Fitting a minibinder to a MarR-type protein

How does a small protein cover a greasy surface that is studded with charge? That is the problem posed by the HTH marR-type domain-containing protein from Notoacmeibacter, where helices set phenylalanines, leucines and isoleucines among arginines and lysines. Our 82-residue binder must bury the oily groups while leaving the charged ones with partners or water. All structures and effects here come from comparing computed models, and none is measured.

Target sequence: MSPYDCDSSIFVVFDLVRAFRSRFEEAVAASSVAVTPAESRVLLDLTKHGPSRQAEIGERLSIGAMSVTGLVDRLERAGFIRREADPHDRRAKCIHLTDASRSVLDEVQSVKQALRERAGRGIDPADYEVYARVIRRMRSNLADDPQPEDALPSNAGSERSNA

Starting binder: SRPPLGLTKAQYRALYEELRDMLRGFFGPDVTGDDPTAASRIFRLLEELDAAINADDDEAAQNALLDAMQIRAVEMLTFYLD

Each round mutates the incumbent, the best design so far. Residues belong to the binder unless labelled as the target's.

Round 1. Loop residue P4 has no lasting contact, while E18 in helix 1 lies against target F14 and forms a salt bridge with target R18. Is the binder predicted to bind better with P4G and E18Q?

Result: No, worse. G4 finds no partner, and Q18 keeps only a hydrogen bond to the arginine. The lost charge pair may be the cost, though glycine could also loosen the loop.

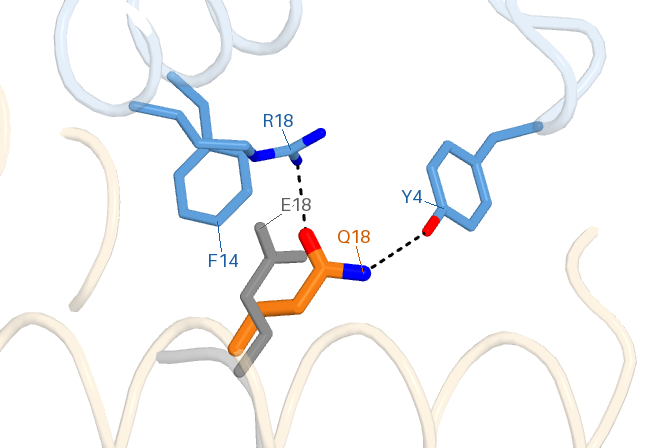
E18Q beside target Y4, F14 and R18, with the old side chain gray, the new one orange and target residues blue. Each close-up shows one of several predicted models, with close polar atoms joined by dashes; the text follows the consensus of the predictions, so the two can differ.

Round 2. Loop residue T37 just grazes target G64 and A65. What does T37S do to predicted binding?

Result: Nothing notable. Serine meets target I63 and hydrogen-bonds to the backbone of target G64, but these contacts bring no clear gain.

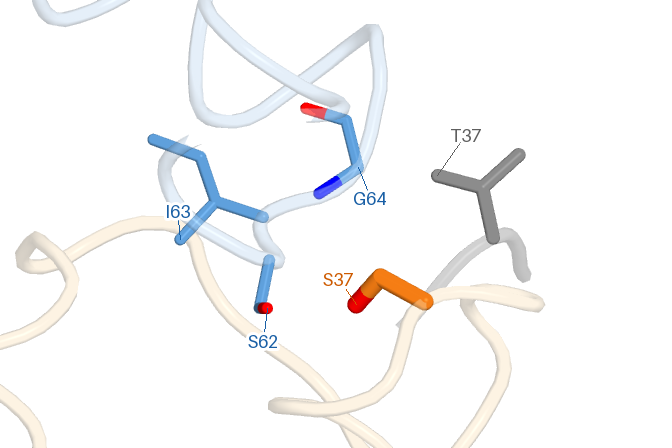
T37S near target S62, I63 and G64, with the old binder overlaid on the new pose.

Round 3. G25 in helix 1 makes a backbone hydrogen bond with target A38. F79 in helix 3 rests against target F24, S40 and R41, its backbone bonded to target K112. Do G25S and F79W improve, impair or maintain predicted binding?

Result: They likely improve it, and both enter the incumbent. Those contacts survive, serine adds a hydrogen bond to target E25, and tryptophan reaches target L44 and lies along target K112. The larger ring plausibly fills spare room, but either mutation could be responsible.

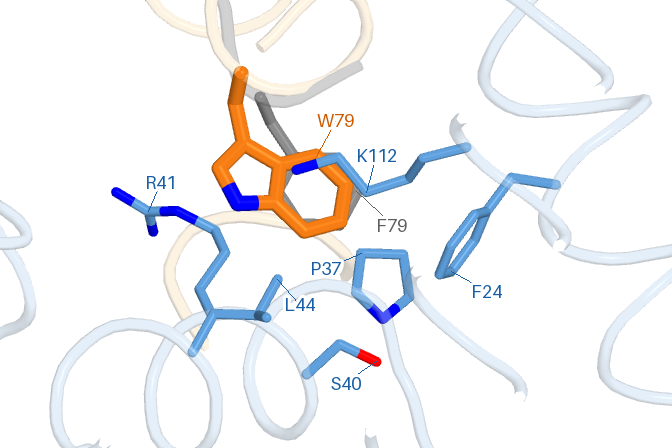
F79W among target F24, P37, S40, R41, L44 and K112.

Round 4. Q70 in helix 3 touches target I10 and L142, and terminal D82 pairs with target R136 and R139. Should we expect better binding with Q70N and D82L?

Result: No, worse. The shorter N70 loses target L142, and L82 trades the salt bridges for nonpolar contact with target A132 and R136. Leucine seems a poor substitute for an acid among arginines, although the two effects are not separated.

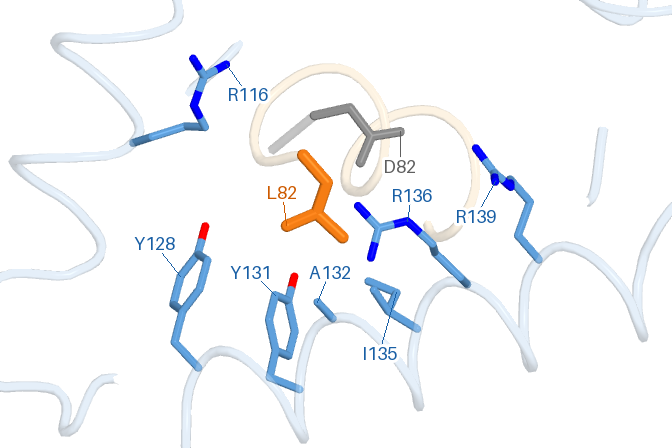
D82L near target A132, R136 and R139.

Round 5. Loop residue L5 covers target F11, and L81 in helix 3 meets target Y131. What do L5E and L81V do to modelled binding?

Result: They weaken it. Glutamate leaves the phenylalanine, while valine touches target Y128, Y131, A132 and I135. Since valine stays well engaged, one suspects the charge placed beside an aromatic ring.

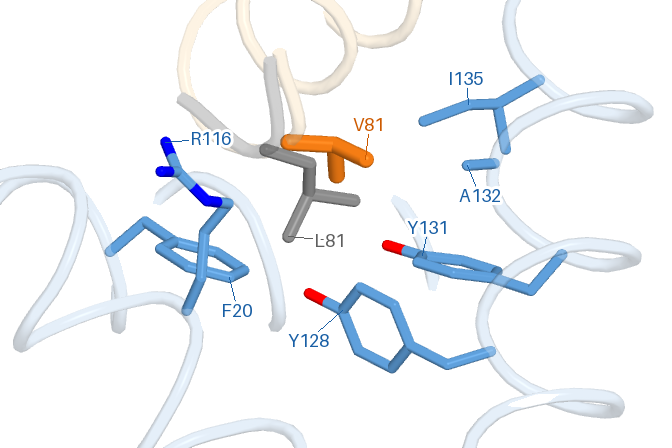
L81V beside target Y128, Y131, A132 and I135.

Round 6. Y80 in helix 3 lies against target F20, R21 and F24. Would you expect Y80L to improve, impair or maintain binding?

Result: It likely improves binding and is carried forward. Leucine keeps target F20 and gains target R116, including a backbone hydrogen bond. Farther away, F27 meets target I63, and P29 and D30 engage target R74. The smaller side chain may let the binder settle differently.

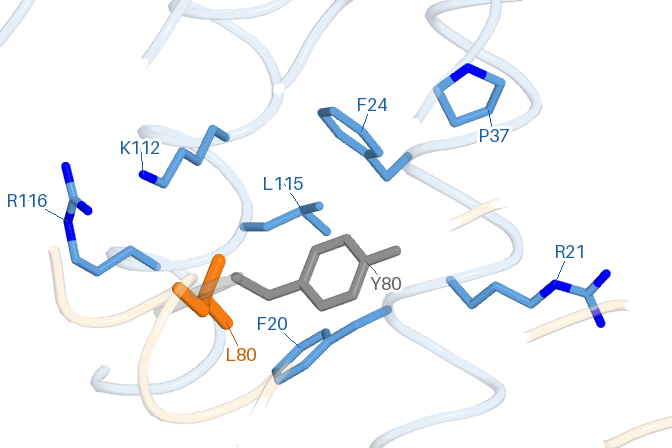
Y80L among target F20, R21, F24 and R116.

Round 7. L15 in helix 1 only brushes target R18. Is predicted binding better with L15F?

Result: No, about the same. The ring reaches target F11, which other binder residues already cover, perhaps leaving little to gain.

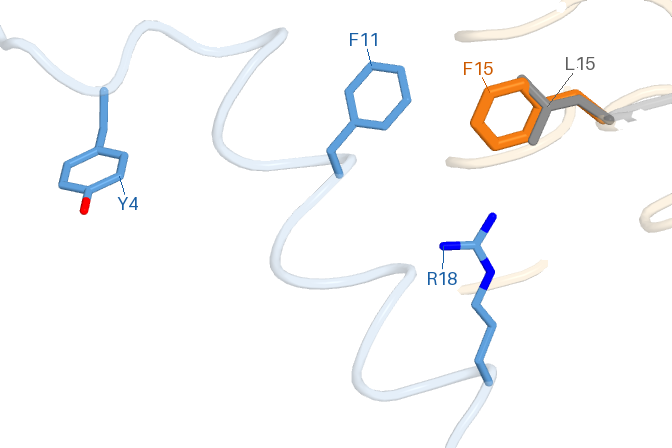
L15F near target Y4, F11 and R18.

Round 8. Loop residue P36 sits at the edge of contact with target D144. What does P36F do to computed binding?

Result: It weakens binding. Phenylalanine finds no stable partner, and the backbone bonds from S25 to target A38 and from F26 to target R41 disappear. Proline may have been holding the loop in a useful shape.

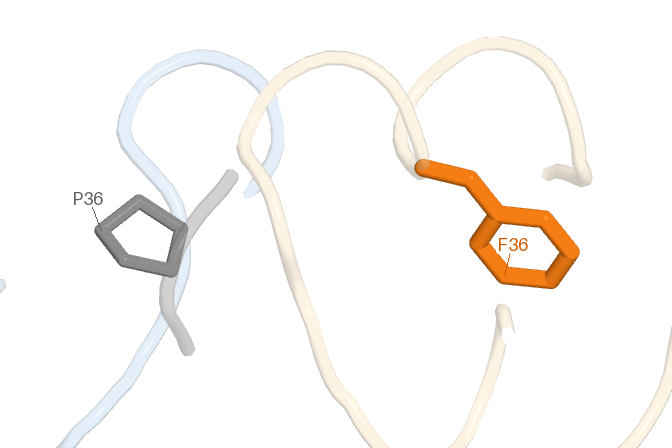
P36F, with the old binder overlaid on the new pose and no target residue near enough to draw.

Round 9. In helix 3, I71 touches target L142, A73 skims target V13 and V17, and L80 engages target F20 and R116. Do I71L, A73S and L80Y improve, impair or maintain predicted binding?

Result: They likely impair it. L71 loses its contact, S73 remains marginal, and Y80 returns to target F20, R21 and F24. T37 and A39 also let go of the target loop around S62. No single mutation can be blamed.

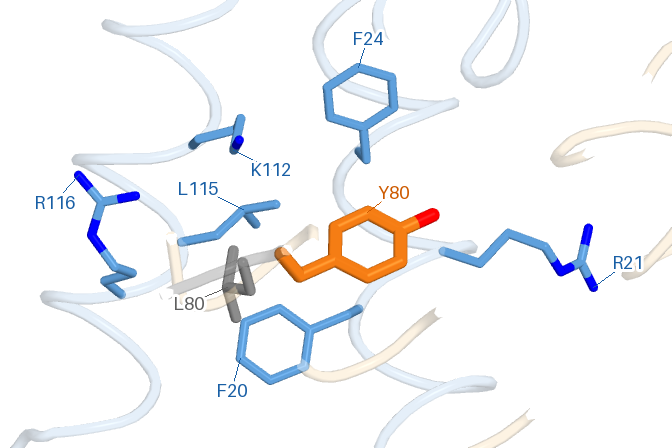
L80Y among target F20, R21, F24 and R116.

Round 10. Q70 now contacts only target L142. Is the binder expected to bind better with Q70E?

Result: No, about the same. Glutamate keeps that contact and adds target I10. It matches glutamine in length, suggesting that reach matters more here than charge.

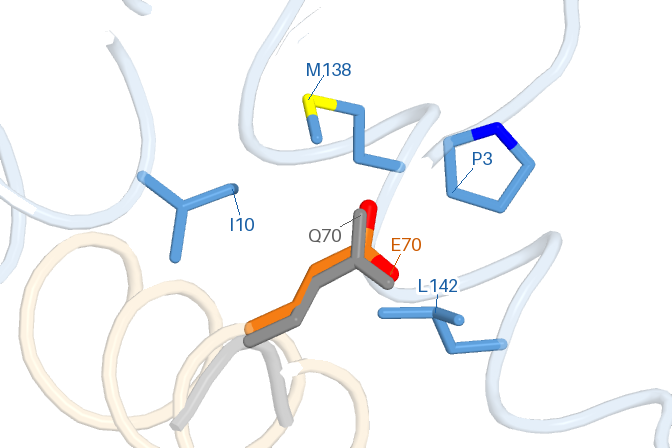
Q70E beside target P3, I10, M138 and L142.

Round 11. A73 hardly reaches target V13 and V17. What does A73I do to predicted binding?

Result: Binding holds steady. Isoleucine contacts target I10, V13, F14 and V17, but L77 loses target L16. One hydrophobic contact may simply be traded for others.

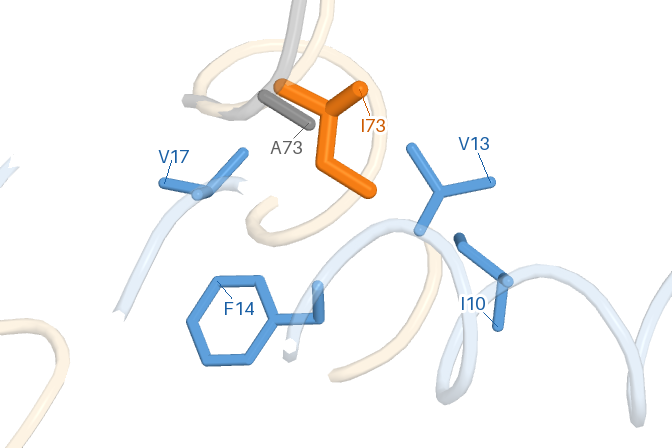
A73I against target I10, V13, F14 and V17.

Round 12. L15 grazes target R18, T37 rests on target S62 and I63, and L80 engages target F20 and R116. Should L15F, T37S and L80Y improve, impair or maintain modelled binding?

Result: They likely impair it greatly. F15 meets target F11 and F14, S37 keeps only target I63, and Y80 exchanges target R116 for target R21 and F24. The first two mutations were each neutral in earlier rounds, so tyrosine or the combination is suspect. The contacts do not explain so large a drop.

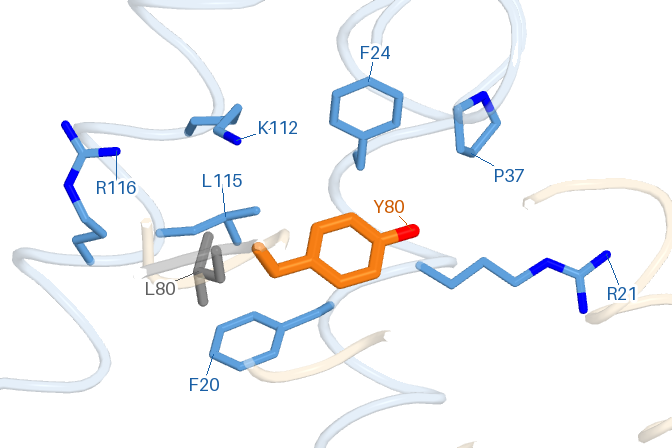
L80Y with target F20, R21, F24, K112 and R116.

Round 13. S25 bonds to target E25 and A38, F27 in helix 1 leans on target I63, and the loop backbone at V31 bonds to target S67. Is predicted binding better with S25E, F27L and V31L?

Result: No, worse. The new glutamate pairs with target R21 but sits close to the like charge of target E25, and both leucines make only glancing contact. Repulsion and lost contacts could each contribute.

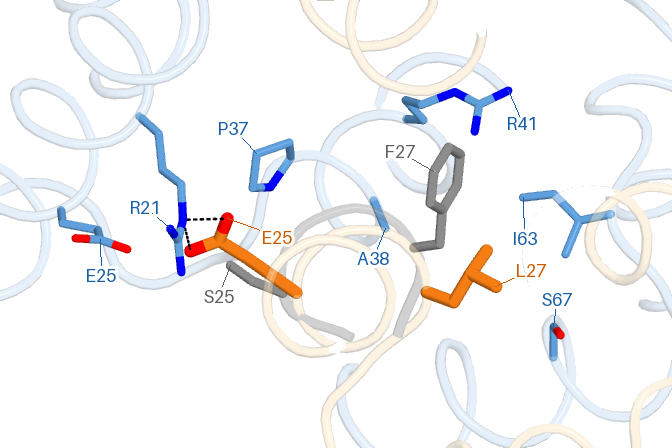
F27L and S25E near target R21, E25, A38, I63 and S67.

Round 14. A39 in helix 2 touches target I63 and shares a backbone hydrogen bond with target S62. What does A39K do to predicted binding?

Result: It weakens binding sharply. Lysine holds neither contact, and P29 and D30 lose target R74. A long, charged side chain probably cannot fit where the backbones approach so closely.

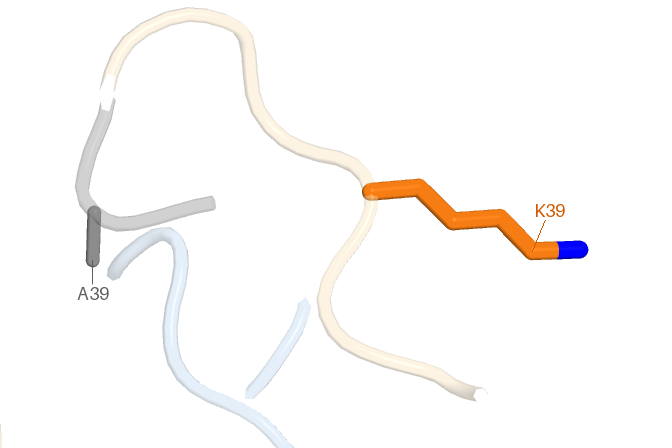
A39K, with the old binder overlaid on the new pose and no target residue within drawing range.

Round 15. T37 meets target S62 and I63, Q70 meets target L142, and A73 skims target V13 and V17. Do T37S, Q70E and A73S improve, impair or maintain computed binding?

Result: They likely maintain it. S37 keeps target I63 and bonds to the backbone of target G64, E70 keeps target L142, and S73 stays peripheral. These modest changes in size appear easy to accommodate.

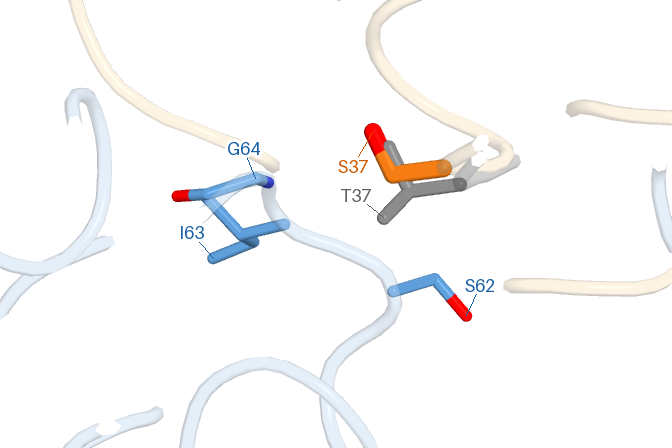
T37S beside target S62, I63 and G64.

Round 16. F27 leans on target I63, and D82 pairs with target R136. Should we expect better binding with F27L and D82N?

Result: No, worse. L27 leaves the isoleucine, its backbone bonding to target R74 instead, and neutral N82 loses the salt bridge. S25 and F26 also lose hydrogen bonds. Both positions have featured in earlier setbacks, but neither has been tested alone.

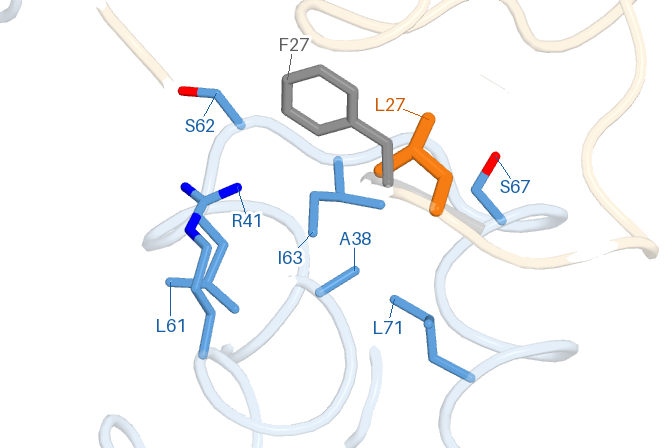
F27L near target A38, R41, I63, S67 and L71.

Round 17. F26 in helix 1 lies against target R41 and bonds to it through the backbone. L77 in helix 3 nestles among target L16, F20 and I135. What do F26Y and L77T do to modelled binding?

Result: They weaken it greatly. Tyrosine keeps its contacts and adds a hydrogen bond to the arginine. Threonine touches target Y131 and I135 but loses target L16 and F20. A short, polar residue in this oily pocket is the likelier cause.

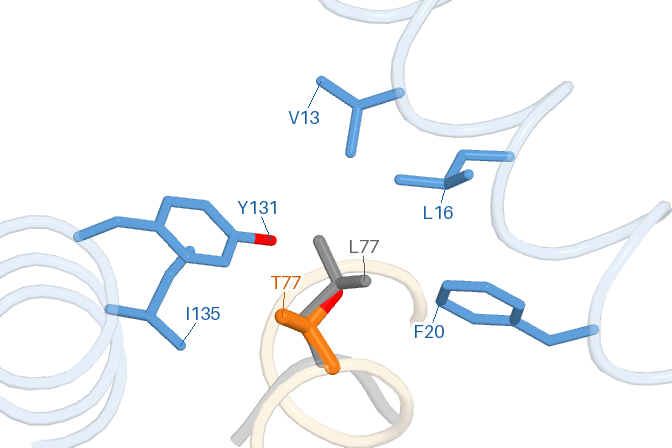
L77T among target V13, L16, F20, Y131 and I135.

Round 18. R72 in helix 3 touches target F14, A73 skims target V13 and V17, and L80 engages target F20 and R116. Do R72M, A73S and L80Y improve, impair or maintain predicted binding?

Result: They likely improve it, and all three are kept. M72 has no lasting contact, S73 stays marginal, and Y80 regains target R21 and F24. E18 now meets target F14, and L77 meets target V17. Round 9 differed only in having I71L instead of R72M, so keeping isoleucine, removing arginine or both apparently matter. Losing a positive charge may suit this arginine-rich target, but the contacts do not settle it.

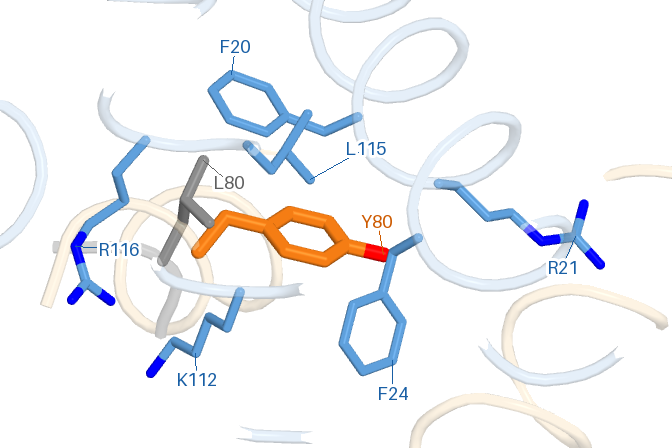
L80Y beside target F20, R21, F24, L115 and R116.

This incumbent is the best design overall. It carries G25S, R72M, A73S and F79W, with a confidently modelled interface and far better predicted binding than the start.

Final binder: SRPPLGLTKAQYRALYEELRDMLRSFFGPDVTGDDPTAASRIFRLLEELDAAINADDDEAAQNALLDAMQIMSVEMLTWYLD

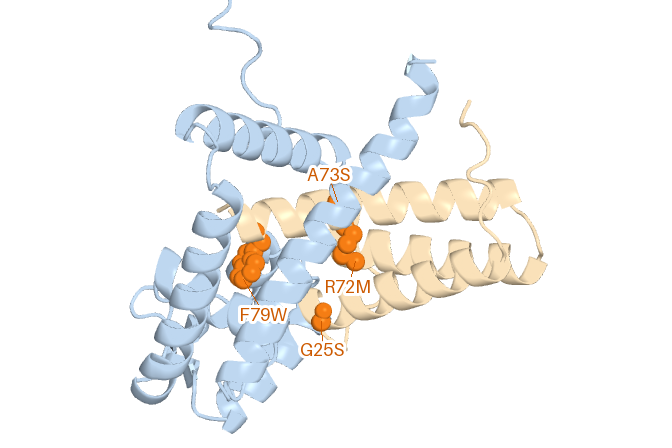
The final complex, with the target pale blue, the binder pale orange and side chains that differ from the start as orange spheres.

So what does this target want? The predictions favor a hydrophobic face on helix 3: L66 and M69 over target I10 and F11, V74 against target M138 and L142, L77 reaching target L16 and F20, and a large aromatic at 79 beside target F24 and L44. Position 80 takes leucine or tyrosine, depending on the other mutations. L5, L19 and M22 help cover target F11 and F14.

Around that core, the models favor acids facing basic target residues, as at 18, 30 and 82, along with serine at 25, phenylalanine at 27, proline at 36 and a small residue at 39. Extra bulk at 15 or 73 buys no predicted gain alone. They disfavor a lysine at 39 and, on the less certain evidence of combined mutations, polar residues at 5 or 77, an acid facing target E25, and removing the charge at 18 or 82.